The starting design is an 83-residue minibinder that lays two helices against a YecR-like lipoprotein from Pseudomonadota. All structures and binding outcomes described here are computed predictions, with no experimental measurement behind them.

Target sequence: MKKTTISLAFISILLGGCSTTKDWSATGGSKADGVIRLSYEFGQFELPQVSEEQAILLAARRCAVWGYTHAEAFGGMTKQCNMPDGFGGCSNWIVTKEYQCTGSTAQ

Starting design: NNQEEEERRVFQILRMVLQFAQRVLRLIEQGRRMDDLTLDSLRYLRRMLRNIRRRFPHNPEIQRIVRDLLRMVEYLIRRIQQQ

In silico complex, binder last:
Amino acid sequence: MKKTTISLAFISILLGGCSTTKDWSATGGSKADGVIRLSYEFGQFELPQVSEEQAILLAARRCAVWGYTHAEAFGGMTKQCNMPDGFGGCSNWIVTKEYQCTGSTAQ
Amino acid sequence: NNQEEEERRVFQILRMVLQFAQRVLRLIEQGRRMDDLTLDSLRYLRRMLRNIRRRFPHNPEIQRIVRDLLRMVEYLIRRIQQQ
């Protein structure tokens, strides 16, 4: 068996300094249109990591309150600057994605 | 003074830009496909660097660092557009 001498402490230091996991949160929508809006925020020097599975489950739960059974992504992501950085860039971003509620209960 | 403090903040920002750009480069070299959000972040950093260049014309060290960072950021933008 080949032995690998990779130090876990070395790898952990690199990972802890660079990336952040973000959760989608419900930030709006329209019951009339059957649309759920999810968002997350990140800083200008972050490479955020998000989960489509987490987003779909959250959107479906919100859709279920209105009597739908599923949620499907509707359009692409949009990115807006929440806080300018003073030099013509952006220090904090908001990402938004909308989900269409679909399906209904047999009742 | 006020200008010297502002220049110290700019050097700190430029260091953070370098670290971020190096991290993106490493991910690309490892085969990671970069997304449109990262591409857009790089475009905003490019704009920020151009503004810093314009606002500190009298500081040759800032000018040199910004020139080098712009070359790196513009390379990353092209690389991601072509992936």

On the binder's first helix, Val10 and Ile13 rest on target Phe87, while Met16, Val17, Phe20 and Val24 cover the target loop bearing Phe45 and Leu47. Binder Arg23 hydrogen-bonds to the backbone of target Cys18. On the second helix, Leu37, Asp40 and Ser41 meet Lys79 on a target strand, and binder Met48, Asn51, Ile52 and Arg55 gather around target Phe87, which sits in another loop.

The first variant carries Tyr44→Asp in the second helix, where the tyrosine lies against target Gly89 and Trp93. It is predicted to bind more strongly than the starting design. Asp44 keeps the Trp93 contact and forms a salt bridge with target Lys79, while binder Leu37 shifts toward target Phe42 and Pro48. A short polar side chain appears to suit this spot beside the lysine better than a large ring. This variant becomes the running best.

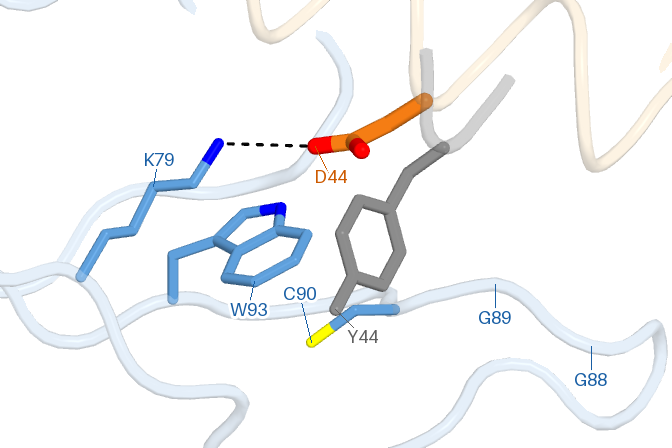
Tyr44→Asp beside target Lys79, Gly89 and Trp93, with the old side chain gray, the new one orange and target residues blue. Each close-up shows one of several predicted models, with close polar atoms joined by dashes; some don't hold up in repeat predictions, and the text doesn't count them.

Ile13→Gly and Met48→Glu replace two residues, one on each helix, that touch target Phe87. Together they probably impair binding severely. Gly13 only grazes target Phe45, and Glu48 leaves Phe87 to hydrogen-bond with target Gln44, close to the like charge of target Asp85. Lost hydrophobic cover, charge repulsion and glycine's poor helix propensity could all contribute.

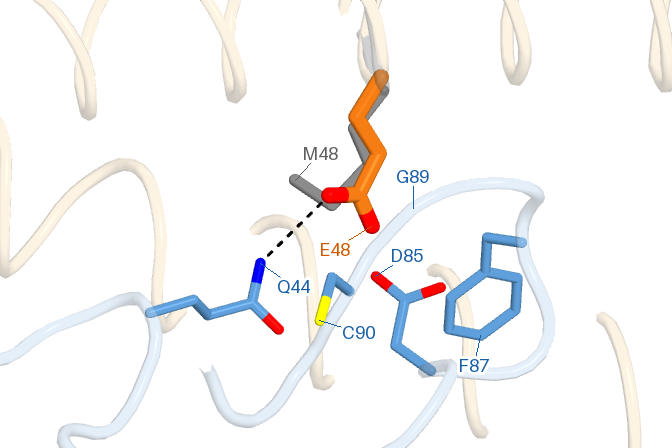
Met48→Glu with target Gln44, Asp85, Phe87 and Gly89.

Arg23→Trp is paired with Leu45→Asn. The arginine bonds to the backbone of target Cys18 and touches target Ser19 and Leu47; the leucine, on the second helix, rests on target Phe45. Predicted affinity turns out much lower. Trp23 keeps the arginine's neighbours and bonds to the backbone of target Gly17, but Asn45 scarcely reaches the target, and binder Asp44 loses its salt bridge. Poorer cover of target Phe45 is a plausible cause, though the two replacements cannot be separated.

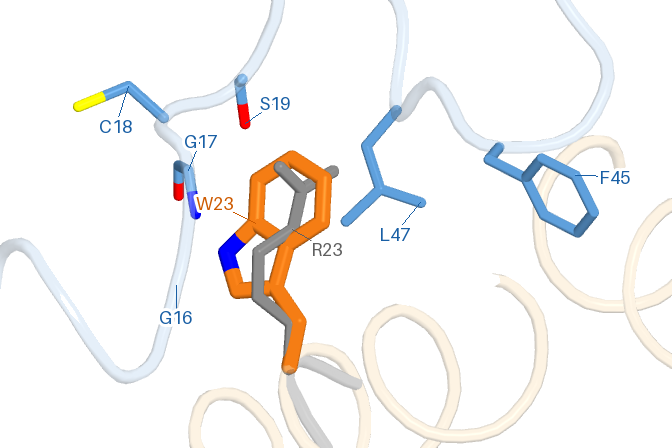
Arg23→Trp near target Gly17, Cys18, Ser19 and Leu47, with the old binder laid onto the new pose.

Phe20→Arg replaces a first-helix ring that contacts both target Phe45 and Leu47. The variant is predicted to lose a great deal of affinity. No reliable bound arrangement emerges, so the arginine's contacts are unknown. A charged group is probably a poor substitute for an aromatic ring against two hydrophobic side chains.

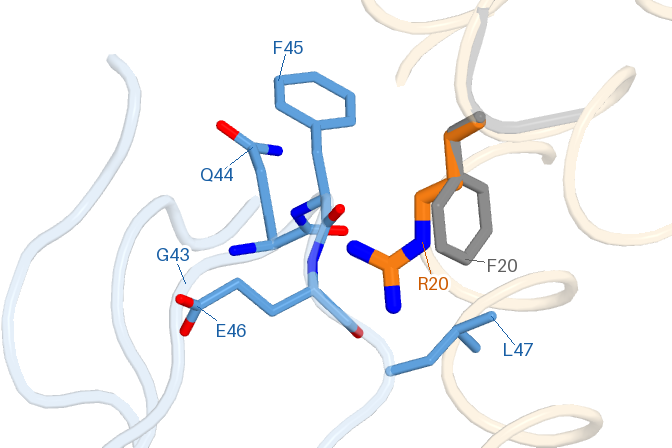
Phe20→Arg near target Phe45, Glu46 and Leu47, with the variant laid onto the earlier design's pose.

Arg9→Gln alters a first-helix residue that only brushes target Asp85 and Phe87, and the accompanying Leu37→Phe alters one that sits on target Phe42 and Pro48. In the model, this variant binds less strongly than the running best. Gln9 makes no lasting contact, while Phe37 lies on target Met77, Lys79 and Val95, and the salt bridge from binder Asp44 disappears. The larger ring may unsettle the region around Lys79, although either replacement could be responsible.

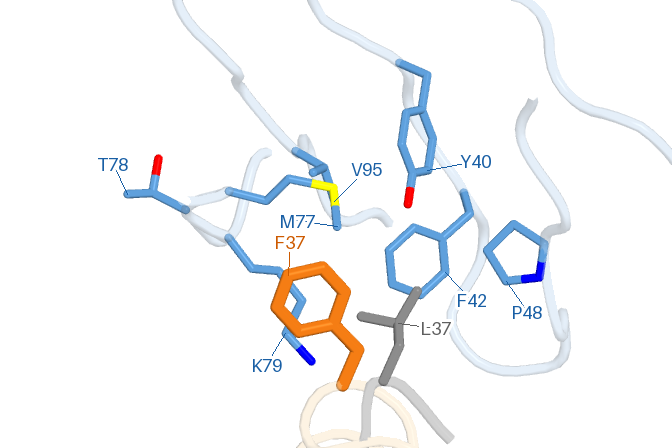
Leu37→Phe among target Phe42, Pro48, Met77, Lys79 and Val95.

Arg32→Glu reverses the charge of a binder loop residue that lies just within reach of target Gln49. It probably makes little difference to binding. Glu32 has no consistent contact with the target, which suggests that charge matters little at this peripheral site. The replacement is not carried forward.

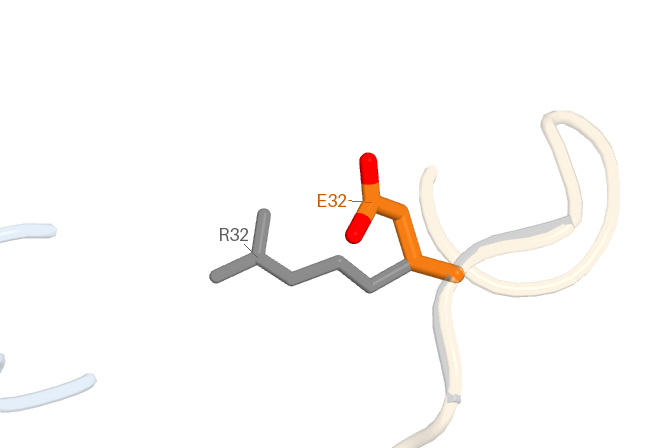
Arg32→Glu, with the old binder laid onto the new pose and no target residue close enough to be drawn.

Asp44→Met replaces the aspartate that pairs with target Lys79 and touches target Trp93. Computed affinity comes out lower. Met44 lies against target Gly89 and Trp93, as the original tyrosine does, and cannot form a salt bridge. Nonpolar bulk here seems to be worth less than a well-placed polar interaction.

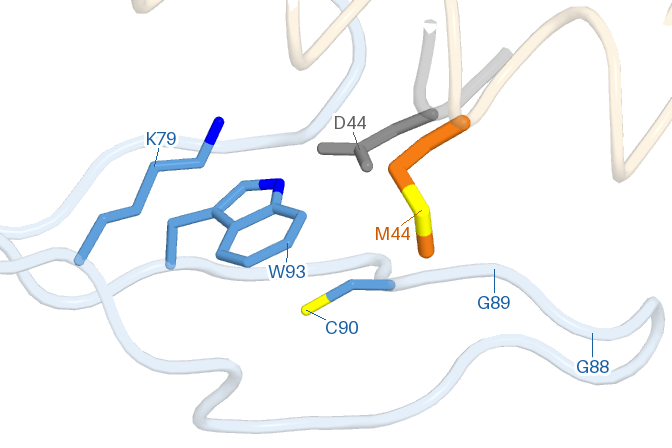
Asp44→Met beside target Lys79, Gly89 and Trp93.

Arg32→Tyr and Leu45→Phe change the loop residue near target Gln49 and the leucine that rests on target Phe45. The variant loses affinity in the prediction. Tyr32 finds no steady partner, and the binder's new phenylalanine touches target Gln44 as well as target Phe45. The contacts do not explain the loss, though the ring may fit less comfortably than leucine.

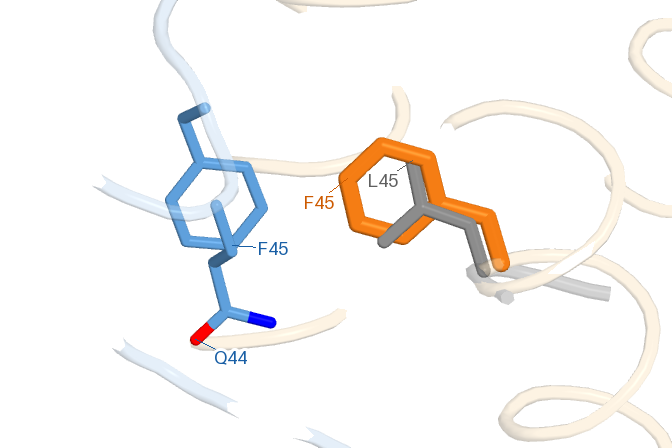
Binder Leu45→Phe against target Gln44 and Phe45.

Arg32→Ala, again at the loop position near target Gln49, is combined with Arg55→Leu. Binder Arg55 hydrogen-bonds to the backbone of target Gly86 and leans on target Phe87. The variant is expected to bind less strongly than the running best. Ala32 makes no stable contact, and Leu55 keeps Phe87 but gives up the hydrogen bond. Elsewhere, binder Leu37 leaves target Phe42 and Pro48, and binder Asp44 loses its salt bridge and approaches target Asp85. This wider rearrangement may account for the decline.

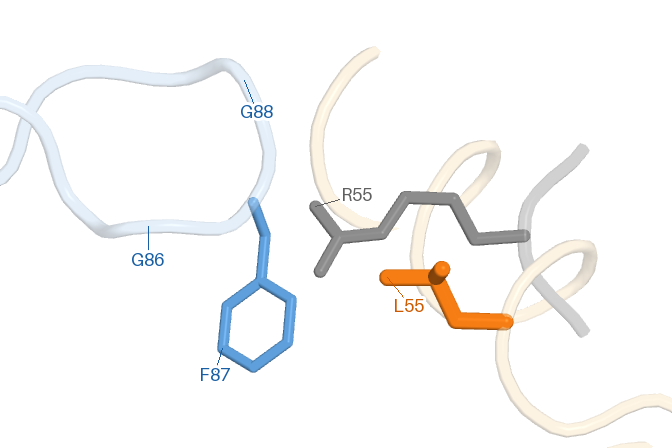
Arg55→Leu beside target Gly86, Phe87 and Gly88.

Thr38→Met and Leu45→Tyr enlarge two second-helix residues that touch target Leu47 and Phe45, respectively. The pair probably impairs binding greatly. The binder can no longer be placed on the target with confidence. One reading is that this part of the interface has little room for extra bulk, but neither replacement can be singled out.

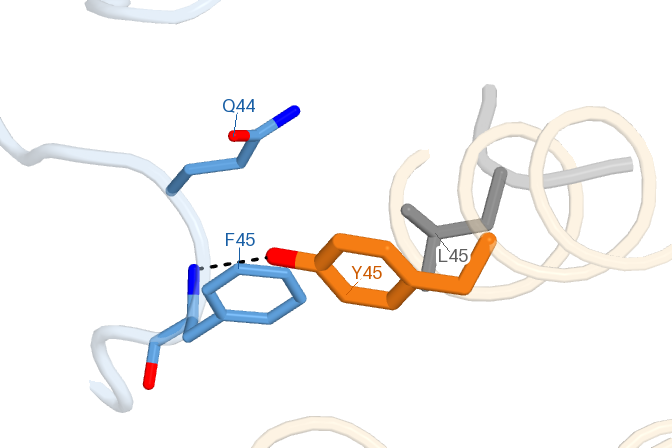
Binder Leu45→Tyr with target Gln44 and Phe45.

Arg23→Asn and Leu45→Arg replace the arginine that contacts target Cys18, Ser19 and Leu47 and the leucine on target Phe45. Modelled affinity turns out far lower. The bound position is too uncertain for new contacts to be assigned. A charge against the target's Phe45 ring may be costly, and the shorter asparagine may fail to reach the arginine's partners.

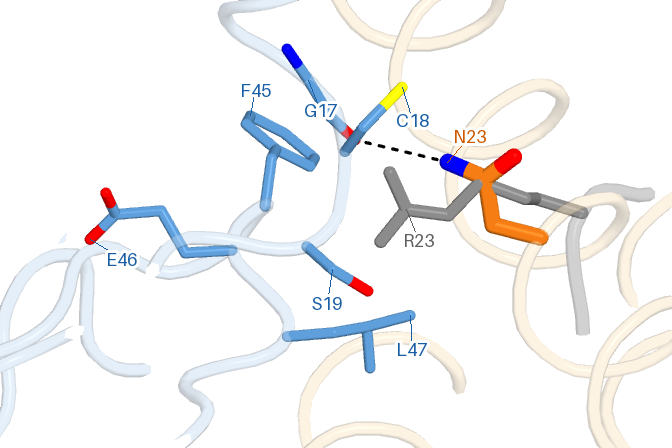
Arg23→Asn with target Cys18, Ser19, Phe45 and Leu47.

Arg55→Leu is next made alone, at the residue that bonds to target Gly86 and touches target Phe87. The variant is predicted to keep roughly the same affinity, and the running best stays unchanged. Leu55 still contacts Phe87, so the hydrogen bond appears dispensable. The earlier loss alongside Arg32→Ala therefore points to the alanine or to the combination, although the sparse contacts of binder position 32 offer no explanation.

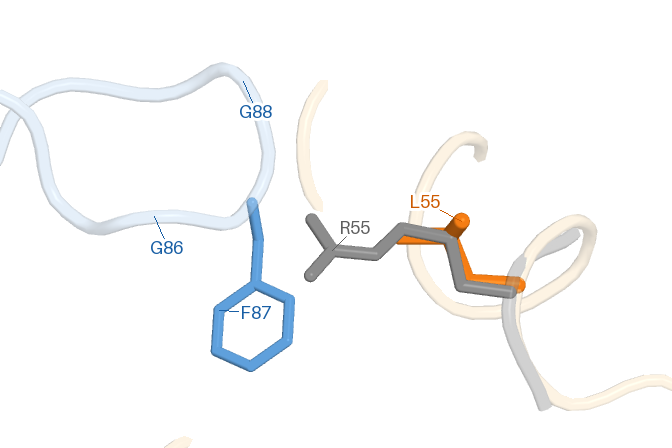
Arg55→Leu with target Gly86, Phe87 and Gly88.

Met16→Ile and Arg23→Met both fall on the first helix, where the methionine touches target Phe45 and the arginine meets target Cys18, Ser19 and Leu47. This variant is computed to bind far less strongly than the running best. Ile16 still touches Phe45, and Met23 stays on Cys18 and Leu47 without the backbone hydrogen bond, while binder Val24 parts from target Leu47. Either the loss of arginine's long polar side chain or the fit of a β-branched isoleucine in the helix could be at fault.

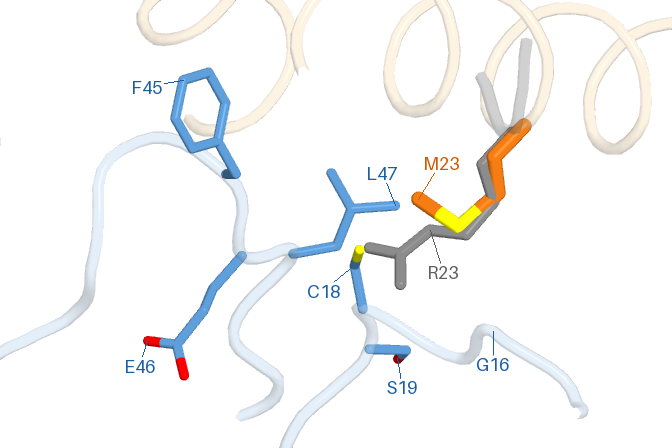
Arg23→Met near target Cys18, Ser19, Phe45 and Leu47.

Phe20→Lys and Arg32→Tyr replace the ring on target Phe45 and Leu47 and the loop residue near target Gln49. They probably weaken binding by a wide margin. No dependable model of the complex results. The resemblance to Phe20→Arg suggests that a charge in place of this ring is the main problem, although the tyrosine may contribute.

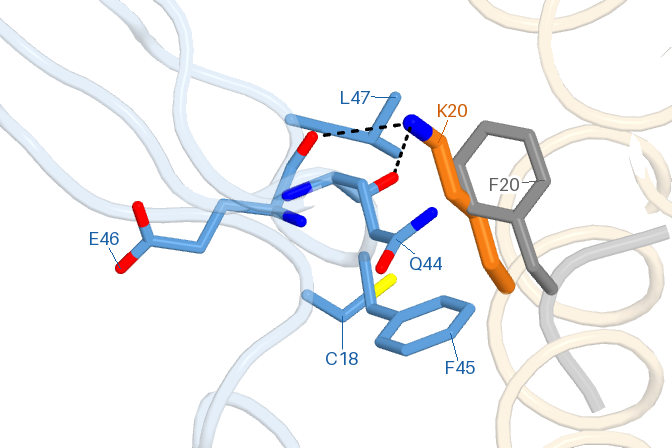
Phe20→Lys near target Phe45, Glu46 and Leu47, with the variant laid onto the earlier design's pose.

Ile13→Leu exchanges a first-helix residue on target Phe87 for its isomer. Predicted affinity is essentially unchanged, and the replacement is not kept. Leu13 holds the Phe87 contact and also reaches target Phe45. A side chain of the same size and hydrophobicity seems to serve equally well, with no evident benefit from the added contact.

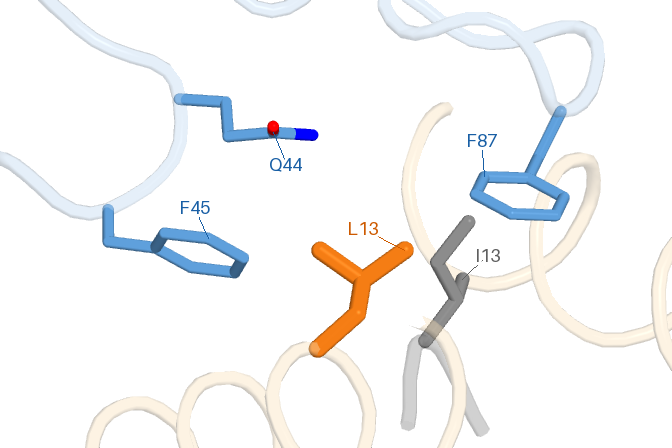
Ile13→Leu with target Gln44, Phe45 and Phe87.

Leu37→Phe, now on its own, replaces the second-helix leucine on target Phe42 and Pro48. The variant is predicted to lose affinity. Phe37 again settles on target Met77, Lys79 and Val95. Binder Asp44 again loses its salt bridge, this time bonding to the backbone of target Cys90 and sitting near the negative charge of target Asp85. The ring alone is thus enough to cause a decline, perhaps by shifting how the second helix sits.

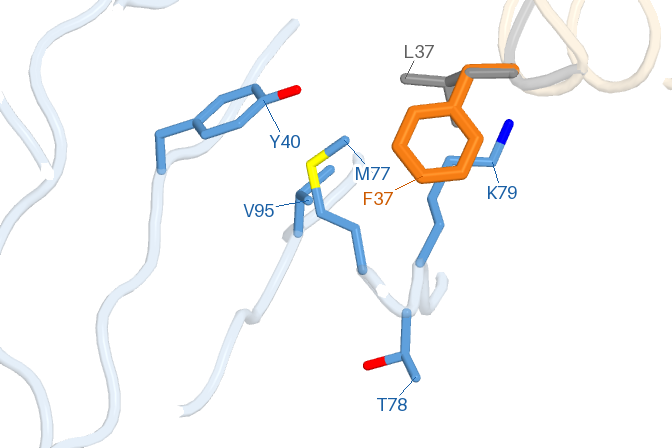
Leu37→Phe near target Met77, Lys79 and Val95, with the old binder laid onto the new pose.

Asp44→Asn and Asn51→Gly both lie on the second helix. The aspartate pairs with target Lys79 and touches target Trp93, and binder Asn51 hydrogen-bonds to the backbone of target Phe87. The variant is predicted to bind more strongly than the running best, and takes its place. Asn44 bonds to the backbone of target Cys90 and lies against Cys90 and Trp93, while Gly51 hardly meets Phe87. Binder Met48 gains contact with target Asp85, and binder Ile13 and Phe56 come away from Phe87. A neutral amide may supply a polar contact without risking repulsion from Asp85, and glycine may give the target loop room, but their shares of the gain are unknown.

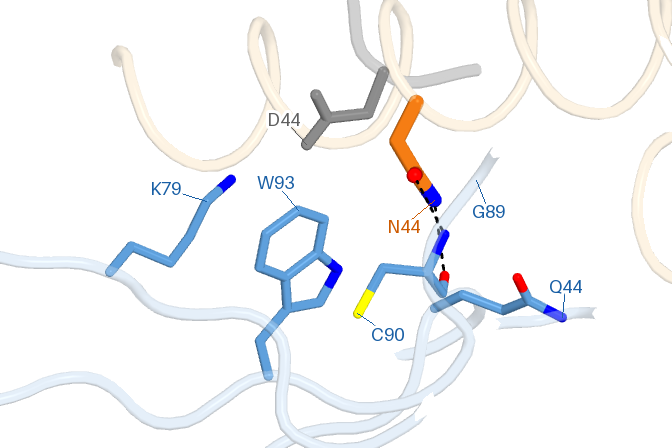
Asp44→Asn beside target Lys79, Gly89, Cys90 and Trp93.

This last variant is the best design overall. It differs from the start by Tyr44→Asn and Asn51→Gly, has a confidently modelled interface, and is predicted to bind far more strongly than the starting design.

Final design: NNQEEEERRVFQILRMVLQFAQRVLRLIEQGRRMDDLTLDSLRNLRRMLRGIRRRFPHNPEIQRIVRDLLRMVEYLIRRIQQQ

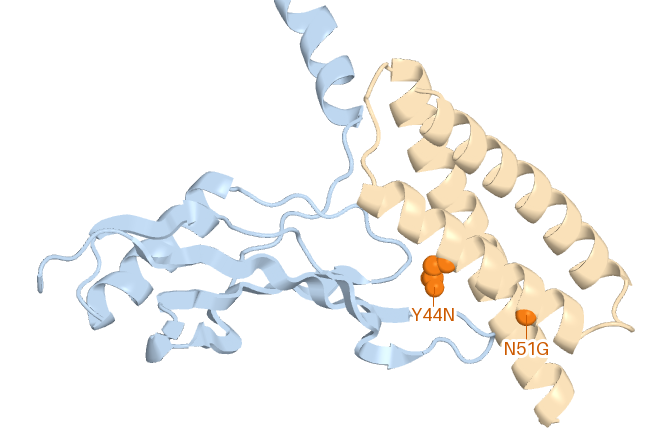
The whole final complex, with the target pale blue, the binder pale orange and the side chains that differ from the start as orange spheres.

The predictions favor a binder that covers two hydrophobic loop sites on this target. Binder Met16, Val17, Phe20, Val24, Thr38 and Leu45 cover target Phe45 and Leu47, while binder Val10, Met48, Ile52 and Arg55 surround target Phe87. These positions appear to need nonpolar surface of about the present size, notably the ring at 20 and the leucine at 45. Leucine is tolerated at binder positions 13 and 55, as is glutamate at 32. Toward the target's strands, the favored design has leucine at 37, Asp40 paired with target Lys79, and a short polar residue at 44 beside target Trp93, with asparagine there and glycine at 51 as the best combination tried.

The clearest things the predictions disfavor in the binder are a positive charge at 20, phenylalanine at 37, and tyrosine or methionine at 44. They also argue against glycine at 13 together with glutamate at 48, and against replacing Leu45 or Arg23. That evidence comes only from paired replacements, and it is less secure for Arg23, which is not among the final design's interface contacts.